# Reading an antibody interface with YobA

The antibody Fv in this study covered a patch of strands and loops on Protein YobA from Escherichia coli. The patch included the target's amino terminus and mixed acidic, basic and nonpolar side chains.

Target sequence: HAHLTHQYPAANAQVTAAPQAITLNFSEGVETGFSGAKITGPKNENIKTLPAKRNEQDQKQLIVPLADSLKPGTYTVDWHVVSVDGHKTKGHYTFSVK

Starting Fv: VH: QVQLVQSGAEVKKPGASVKVSCKAFGYTFTDYAIHWVRQAPGQGLEWVGWIVVDDGITRYAQKFQGRVTMTRDTSISTAYMELSRLRSDDTAVYYCARVAYDDDGSGLAYWGQGTMVTVSS VL: DIQMTQSPSSVSASVGDRVTIACQASQSISSSLNWYQQRPGKAPQLLIYKYSNLASGVPSRFSGSGSGTDFTLTINSLQPEDFATYYCQQTYLPPFTFGGGTKLEIK

Predicted structure:
């Protein structure tokens, strides 16, 4: 089972520069076709993302590119993955943009 | 204890299909994928694919794509592998398998007893 | 697909010997290598996962080492029950390919 080991922006982090993508690192490799994240903005709005992709140099890192710059506020990330060996996991966390 | 019990041996003619079952005991069936691995007589092991038992997502080795279908019935804790358009070189023992508890290395710790499928004219 | 090349294909040894079996991947698989033992007429049994971790119940005379593309299974002080066929398997990317096997026979 894939467990989230770290992320950027980090859980509960307050970043000053809006990120271009959310990155999620796992304890094992993940399938891109069945993995992703839903990002909810400070007004409970859905944040538009581009298709999730795997880092070419790290099969354990999922990259979720953002379609637009994030405005200041707190964001909720709801992630879900399928590991390369066929196991589902999910979780959530928050981060903030100044 | 975790146990995987497979259906009995099958004899088929070329062009037919076979469906092998794998009944799971001793764990929450929907929490783990079922992998399928085959072994032709006197030969090595060959990975066929896996199924996510919870929602039915599958991944197959490319050589089986289009001929293999993996399914499950969660009400009876049973996984299935169906192979169609059989050829003589599909003659093999077919195993179902599951990874270890808490193992993030994807090692297949639990194996069914195997199902011999013989394809002959 | 990632090809796994296992060597030797067979080896003859005596009880008490040390045996090494090599496995080479066609590209880096990081640490994602497993080893299995298969006795005649039986399903495979997991010996080692993530290249060096012993599976539950496996005797300490078995060990694994390596990284990237080159991996080794070592059996110290062979016992009669160790005469079997051994397979490596990569689990870095599907399809999860196996090596061709190494048959360990009693001399």
């Amino acid at each position: 089972h894939a467990h989230l080991t770290h992320q950027y922006p980090a859980a509960n982090a307050q970043v000053t520069a809006a990120p271009q993508a959310i990155t999620l690192n796992f304890s094992e490799g993940v399938e891109t076709g069945f993995s992703g994240a839903k990002i909810t903005g400070p007004k409970n709005e859905n944040i538009k993302t581009l298709p999730a992709k795997r880092n070419e140099q790290d099969q354990k890192q999922l990259i979720v590119p953002l379609a637009d710059s994030l405005k200041p506020g707190t964001y909720t990330v709801d992630w879900h993955v399928v590991s390369v060996d066929g196991h589902k996991t999910k979780g959530h966390y928050t981060f903030s943009v100044k | 204890q975790v146990q995987l019990v497979q259906s009995g041996a099958e004899v088929k003619k070329p062009g037919a299909s076979v469906k092998v079952s794998c009944k799971a005991f001793g764990y929450t069936f929907t929490d783990y994928a079922i992998h399928w691995v085959r072994q032709a007589p006197g030969q090595g092991l060959e990975w066929v694919g896996w199924i996510v038992v919870d929602d039915g997502i599958t991944r197959y080795a490319q050589k089986f794509q289009g001929r293999v279908t993996m399914t499950r019935d969660t009400s009876i804790s049973t996984a299935y592998m169906e192979l169609s358009r059989l050829r003589s070189d599909d003659t093999a023992v077919y195993y179902c398998a599951r990874v270890a508890y808490d193992d993030d290395g994807s090692g297949l710790a639990y194996w069914g007893q195997g199902t011999m499928v013989t394809v002959s004219s | 697909d990632i090809q796994m090349t296992q060597s030797p294909s067979s080896v003859s040894a005596s009880v008490g010997d040390r045996v090494t079996i090599a496995c080479q991947a066609s590209q880096s698989i990081s640490s994602s290598l497993n080893w299995y033992q298969q006795r005649p007429g039986k399903a495979p049994q997991l010996l080692i996962y993530k290249y060096s971790n012993l599976a539950s119940g496996v005797p300490s005379r078995f060990s694994g080492s390596g990284s990237g593309t080159d991996f080794t299974l070592t059996i110290n002080s062979l016992q009669p029950e160790d005469f079997a066929t051994y397979y490596c398997q990569q689990t870095y990317l599907p399809p999860f390919t196996f090596g061709g096997g190494t048959k360990l026979e009693i001399k």

All structures were computed, and each change in binding reflected a prediction model's assessment of the interface rather than a measurement. The prefixes H: and L: mark the antibody's heavy and light chains, and unprefixed residues belong to YobA. Numbering is sequential along each chain.

At the start, the heavy chain lay over the target segment Val84, Asp85, Gly86, His87 and Lys88, and also reached His1, Glu31 and Phe34. The light chain shared Val84 and Asp85 and extended to the loop carrying Gln59 and Lys60. Each step was made on, and compared with, the best design so far, called the reference.

## 1. H:D54Q and H:S106N

H:Asp54 in CDR-H2 formed a salt bridge with Lys88, while H:Ser106 in CDR-H3 hydrogen-bonded to Asp85. The binder was altered by H:D54Q and H:S106N, and its predicted grip loosened, so neither was kept.

H:Asn106 bonded to both Asp85 and Glu28, but neutral H:Gln54 only grazed Lys88. Losing the charge pair may have outweighed the added hydrogen bond, although the substitutions were not tested separately.

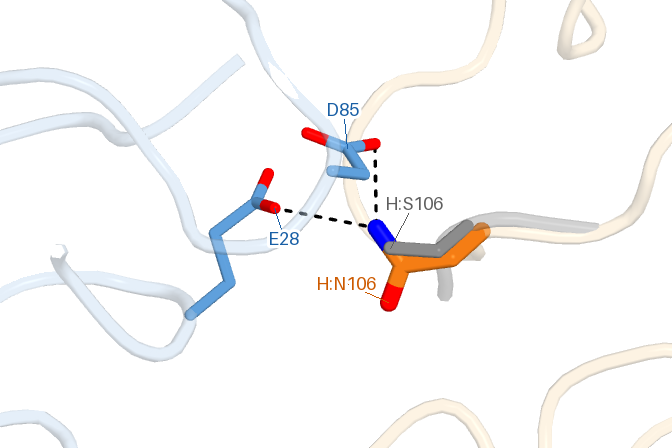
H:S106N beside Glu28 and Asp85, with the old side chain gray, the new one orange and target residues blue. Throughout, dashed lines are the polar contacts of just the one model drawn; the text counts only contacts that most of the models share.

## 2. H:V52Y

H:Val52 in CDR-H2 rested against Gly86 and Lys88. The prediction placed H:V52Y far below the reference, and valine stayed.

The model could not place this variant reliably. A tyrosine ring was probably too large for a position so close to the target's backbone.

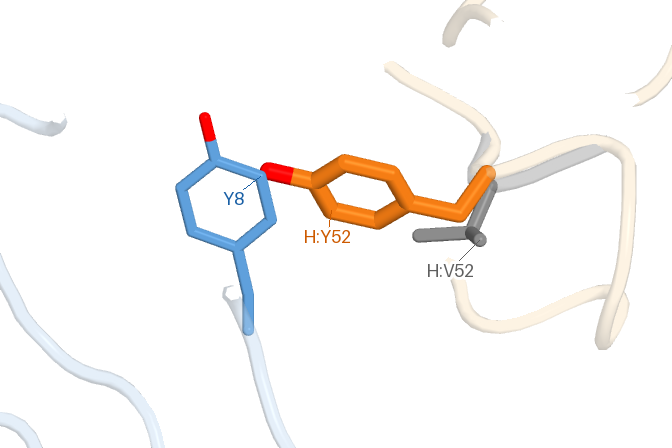
H:V52Y with target Tyr8, the old binder laid onto the new pose.

## 3. L:P94T

L:Pro94 in CDR-L3 lay against Val84. For L:P94T, the model expected binding to rise, and this variant became the reference.

L:Thr94 made only glancing contact with Glu31 and Val84, and the backbone of H:Asp31 lost its hydrogen bond to His1. These contacts did not explain the gain, though removing proline's backbone constraint may have helped the loop settle.

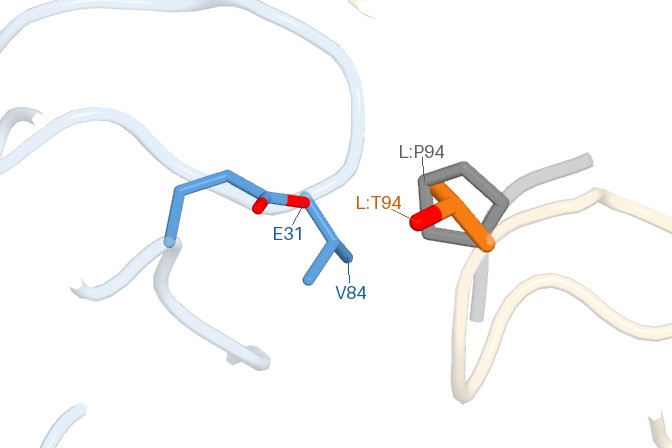
L:P94T beside target Glu31 and Val84.

## 4. H:W50K and L:S30Y

H:Trp50 in CDR-H2 spanned Glu31, Val82, Val84, Asp85 and Gly86, and hydrogen-bonded to the Val84 backbone. L:Ser30 in CDR-L1 just brushed Lys60. Against the target, the variant with H:W50K and L:S30Y was predicted to perform far worse than the reference, and it was dropped.

No dependable binding geometry emerged. A flexible lysine cannot reproduce tryptophan's broad, flat face, which was a plausible cause, but the new tyrosine could also have contributed.

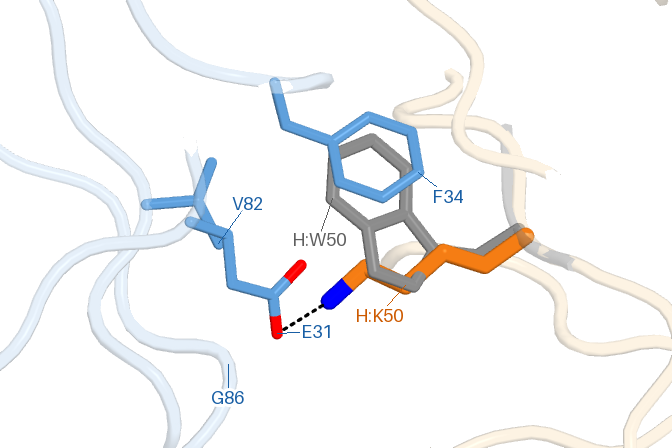
H:W50K with target Glu31, Phe34, Val82 and Gly86, the old binder laid onto the new pose.

## 5. H:V52L and H:R59K

Within CDR-H2, H:Val52 touched Gly86 and Lys88, and H:Arg59 formed a salt bridge with Glu31. Introducing H:V52L and H:R59K weakened predicted binding, leaving the reference unchanged.

H:Lys59 preserved the salt bridge, H:Leu52 additionally reached Val82, and L:Thr94 engaged Glu31 and Val84. However, H:Trp50 lost its packing against those last two residues, and the H:Ala33 backbone lost its hydrogen bond to His87. The pair seemed to gain contacts at the cost of unsettling central ones.

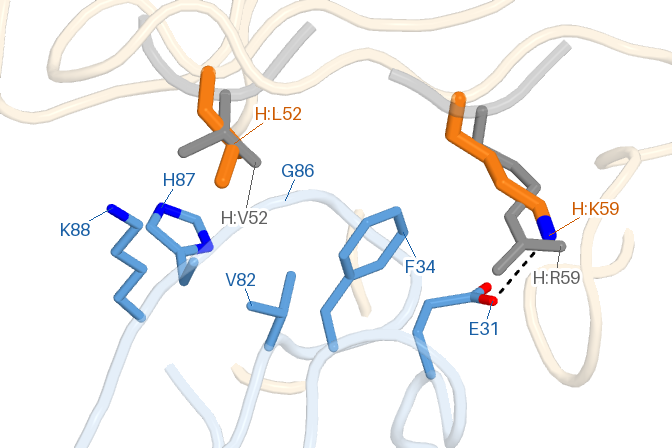
H:V52L and H:R59K among target Glu31, Phe34, Val82, Gly86, His87 and Lys88.

## 6. H:V52Q and L:Y92N

H:Val52 sat against Gly86 and Lys88, and L:Tyr92 in CDR-L3 leaned on Gln59. With H:V52Q and L:Y92N, the binder's modelled grip became much looser, and both were discarded.

The resulting pose was uncertain. Enclosing a polar amide where valine had been may have been costly, but that effect could not be separated from losing the tyrosine ring.

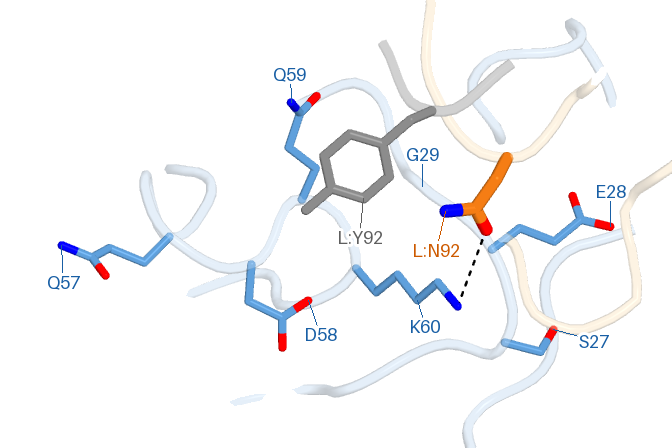
L:Y92N near target Ser27 to Gly29 and Gln57 to Lys60.

## 7. H:V99Q and L:T91P

H:Val99 in CDR-H3 contacted His87, while L:Thr91 in CDR-L3 skimmed Val84. The model ranked H:V99Q with L:T91P far beneath the reference, so neither went forward.

H:Gln99 hydrogen-bonded to Asp85, L:Pro91 still skimmed Val84, and new bonds formed elsewhere to His1 and Thr32. Meanwhile, H:His35 lost its packing and hydrogen bond with Asp85, and H:Asp54 lost its salt bridge to Lys88. Glutamine may have displaced the histidine, or proline may have distorted its loop.

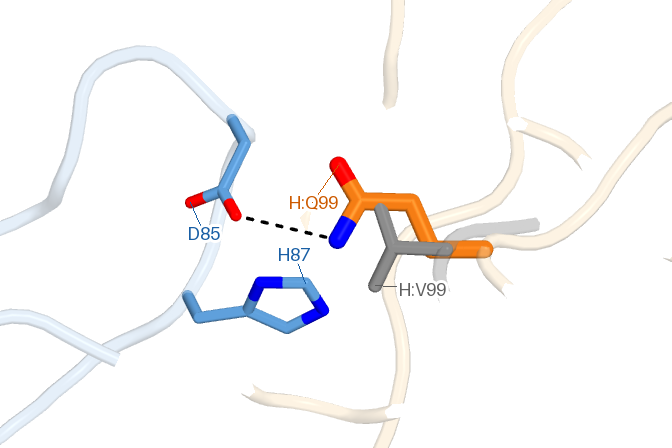
H:V99Q beside target Asp85 and His87.

## 8. H:W50V

H:Trp50, which covered Glu31 and the surface around Val84, was now replaced alone. For H:W50V, binding was expected to fall steeply, and tryptophan was retained.

The model found no trustworthy arrangement of the complex. Hydrophobic character alone was apparently insufficient here, since valine lacks both the reach of the indole ring and the NH that bonded to the Val84 backbone.

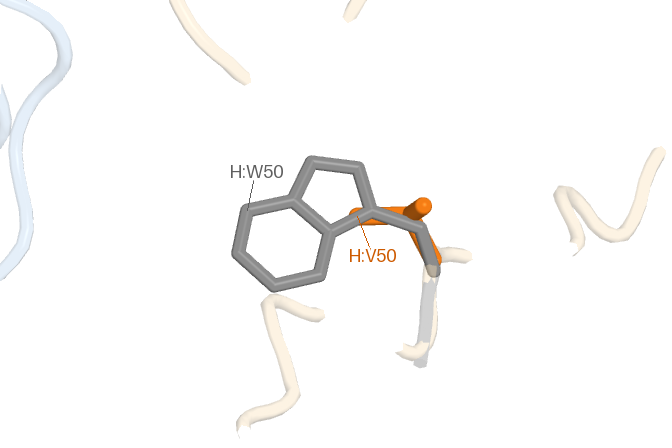
H:W50V, the old binder laid onto the new pose, with no target residue close enough to draw.

## 9. L:L93V

L:Leu93 in CDR-L3 rested on Gln59. The L:L93V variant was predicted to perform about on par with the reference and was not adopted.

L:Val93 maintained the Gln59 contact, and H:Asp31 regained its backbone bond to His1. The shorter hydrophobic side chain seemed sufficient for this loop contact.

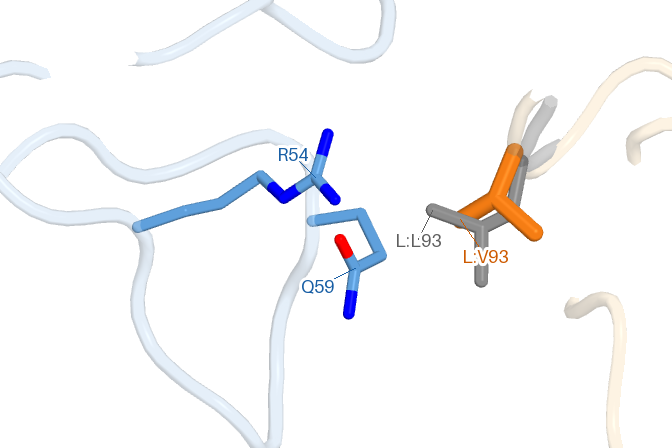
L:L93V beside target Arg54 and Gln59.

## 10. H:W50I and H:S106H

H:Trp50 lay across the Val84 region, and H:Ser106 hydrogen-bonded to Asp85. Together, H:W50I and H:S106H greatly weakened computed binding and were set aside.

The pose was too doubtful to interpret. Histidine's share was unknown, but the result agreed with steps 4 and 8, in which removing the tryptophan also accompanied a large drop.

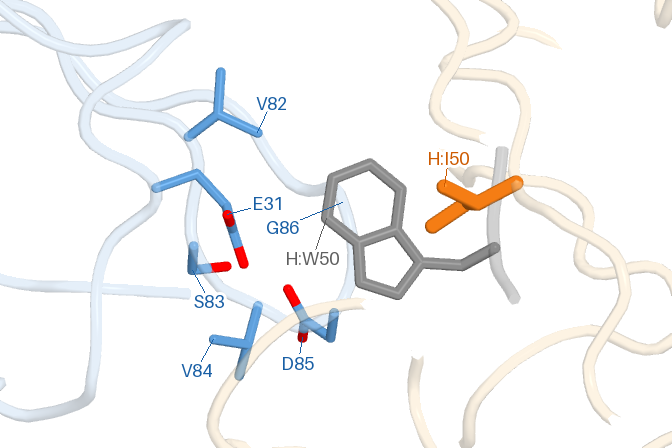
H:W50I with target Glu31 and Val82 to Gly86.

## 11. H:A33N

H:Ala33 in CDR-H1 nestled against Gly86, and its backbone hydrogen-bonded to His87. The binder was altered by H:A33N, and its predicted hold loosened sharply, so alanine remained.

No reliable complex was obtained. Glycine lets a partner approach very closely, and that close fit probably left no room for asparagine's larger, polar side chain.

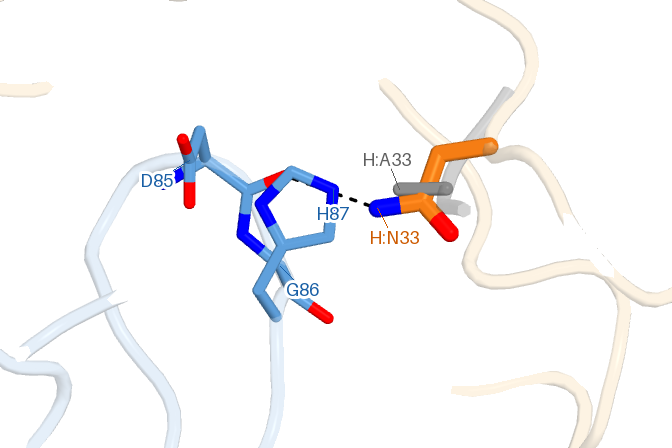
H:A33N beside target Asp85, Gly86 and His87.

## 12. H:V52I

H:Val52, still against Gly86 and Lys88, was lengthened by one carbon. The prediction placed H:V52I roughly level with the reference, which was kept.

H:Ile52 touched Val82 and Gly86 but gave up Lys88. Elsewhere, H:Asp103 gained hydrogen bonds to His1, while H:Trp50 lost contact with Glu31. Isoleucine shares valine's nonpolar, beta-branched shape, which may explain why it was tolerated.

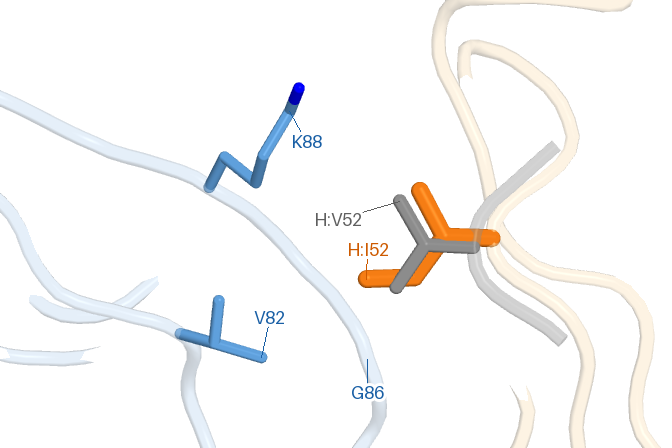
H:V52I among target Val82, Gly86 and Lys88.

## 13. H:I57M and H:D104R

H:Ile57 in CDR-H2 met Phe34, while H:Asp104 in CDR-H3 lightly brushed His1, His3, Ser27 and Glu28. For H:I57M with H:D104R, the model expected binding to fall, and the reference stood.

H:Met57 reached Val82 and Lys88 as well as Phe34, and L:Thr94 engaged Glu31 and Val84, but H:Arg104 found no lasting partner. Neighbouring H:Asp103 came close to Glu28, and repulsion between these acids may have offset the extra packing.

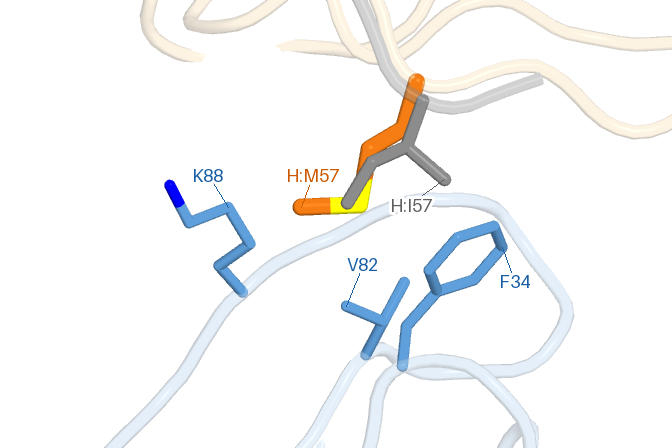
H:I57M beside target Phe34, Val82 and Lys88.

## 14. H:D104G and L:L93S

H:Asp104 made only faint contacts around His1 and Glu28, and L:Leu93 lay on Gln59. The variant carrying H:D104G and L:L93S performed worse than the reference in the prediction and was dropped.

H:Gly104 had no consistent contact and L:Ser93 scarcely reached Gln59, although H:Asp102 gained a hydrogen bond to His1. Reduced packing on Gln59, a more flexible CDR-H3, or both could have been responsible.

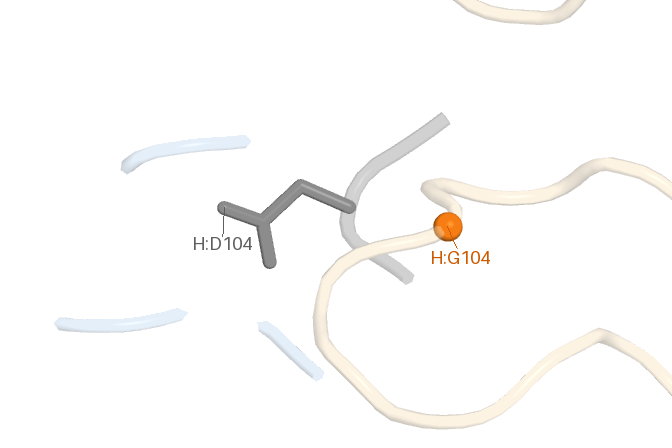
H:D104G, the old binder laid onto the new pose, with no target residue near enough to show.

## 15. H:Y32S and L:Y92L

H:Tyr32 in CDR-H1 rested against His1, and L:Tyr92 against Gln59. Introducing H:Y32S and L:Y92L strengthened predicted binding, and both joined L:P94T in the reference.

H:Ser32 hydrogen-bonded to His87, and L:Leu92 contacted both Gln59 and Lys60. Nearby, L:Leu93 reached Arg54, while L:Thr94 bonded to Glu31 and touched Val84. Smaller side chains may have let the loops seat more closely, though neither substitution could be credited alone.

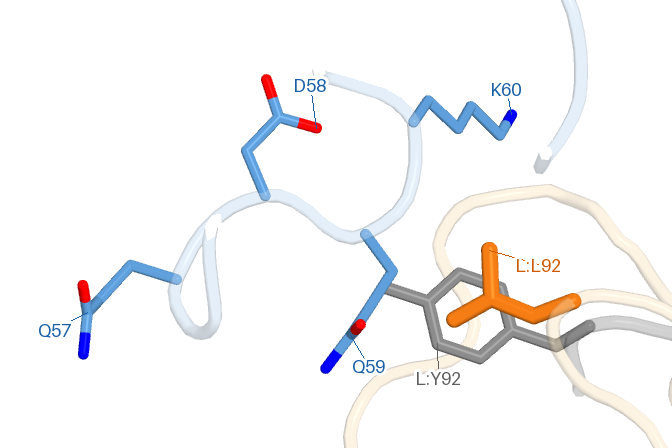
L:Y92L beside target Gln57, Asp58, Gln59 and Lys60.

## 16. L:S32D and L:F96W

L:Ser32 in CDR-L1 only grazed Lys60, and L:Phe96 in CDR-L3 covered Val84 and Asp85. With L:S32D and L:F96W, the binder's predicted grip tightened greatly, and both were carried forward.

L:Asp32 formed a salt bridge with Lys60, while L:Trp96 laid a larger ring over Val84 and Asp85. L:Gln27 gained a hydrogen bond to Gln59, and L:Thr94 added packing against Glu31, although H:Ser106 released Asp85 and H:Val99 left His87. The new charge pair and the broader ring were both plausible contributors, and their shares remained unresolved.

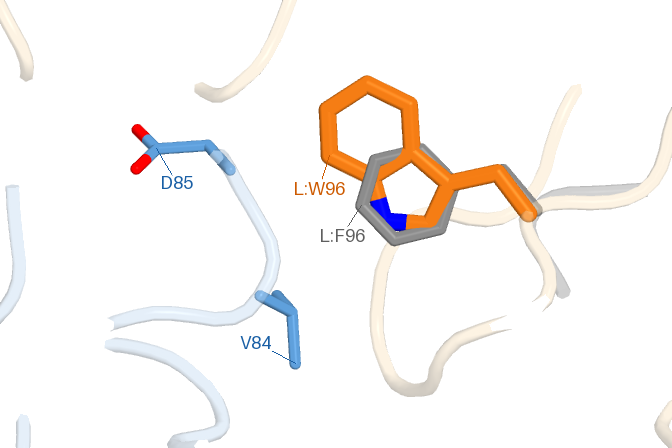
L:F96W against target Val84 and Asp85.

## What YobA wanted from a binder

The best design came from step 16 and combined H:Y32S, L:S32D, L:Y92L, L:P94T and L:F96W. It was predicted to bind far better than the starting Fv, with a confidently modelled interface.

Final Fv: VH: QVQLVQSGAEVKKPGASVKVSCKAFGYTFTDSAIHWVRQAPGQGLEWVGWIVVDDGITRYAQKFQGRVTMTRDTSISTAYMELSRLRSDDTAVYYCARVAYDDDGSGLAYWGQGTMVTVSS VL: DIQMTQSPSSVSASVGDRVTIACQASQSISSDLNWYQQRPGKAPQLLIYKYSNLASGVPSRFSGSGSGTDFTLTINSLQPEDFATYYCQQTLLTPWTFGGGTKLEIK

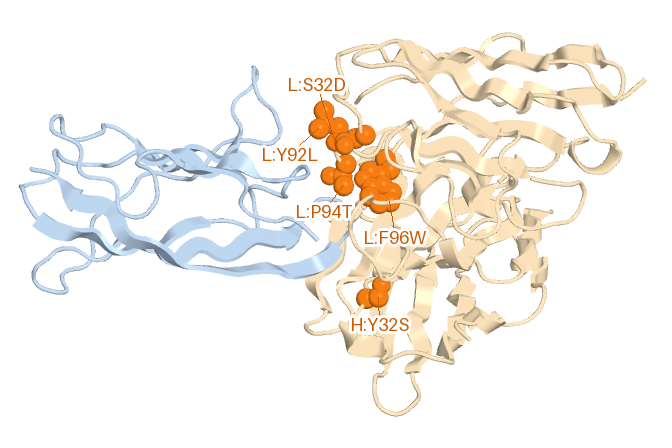
The whole final complex, with YobA pale blue, the binder pale orange and side chains that differ from the start as orange spheres.

The predictions favored a close fit over Val82 to Lys88. That meant a broad tryptophan at H:50, a tiny alanine at H:33 against Gly86, and a compact, beta-branched valine or isoleucine at H:52. H:His35 and H:Ser32 added hydrogen bonds to the Asp85 backbone and His87, respectively, while L:Trp96 covered Val84 and Asp85 and H:Ile57 met Phe34.

Around this centre, the favored design matched charges: H:Asp54 and H:Asp55 with Lys88, H:Arg59 with Glu31, and L:Asp32 with Lys60, although like-charged L:Lys50 also lay near Lys60. In CDR-L3, it used leucine at L:92, a hydrophobic side chain at L:93 and threonine at L:94. Of the retained substitutions, only L:P94T was tested alone.

The predictions argued most directly against replacing H:Trp50, enlarging H:Ala33 or putting a bulky ring at H:52. Paired substitutions also suggested caution about neutralizing H:Asp54, replacing H:Asp104 or disturbing H:His35. Additional contacts did not reliably improve predicted binding, particularly when established central ones were lost in exchange.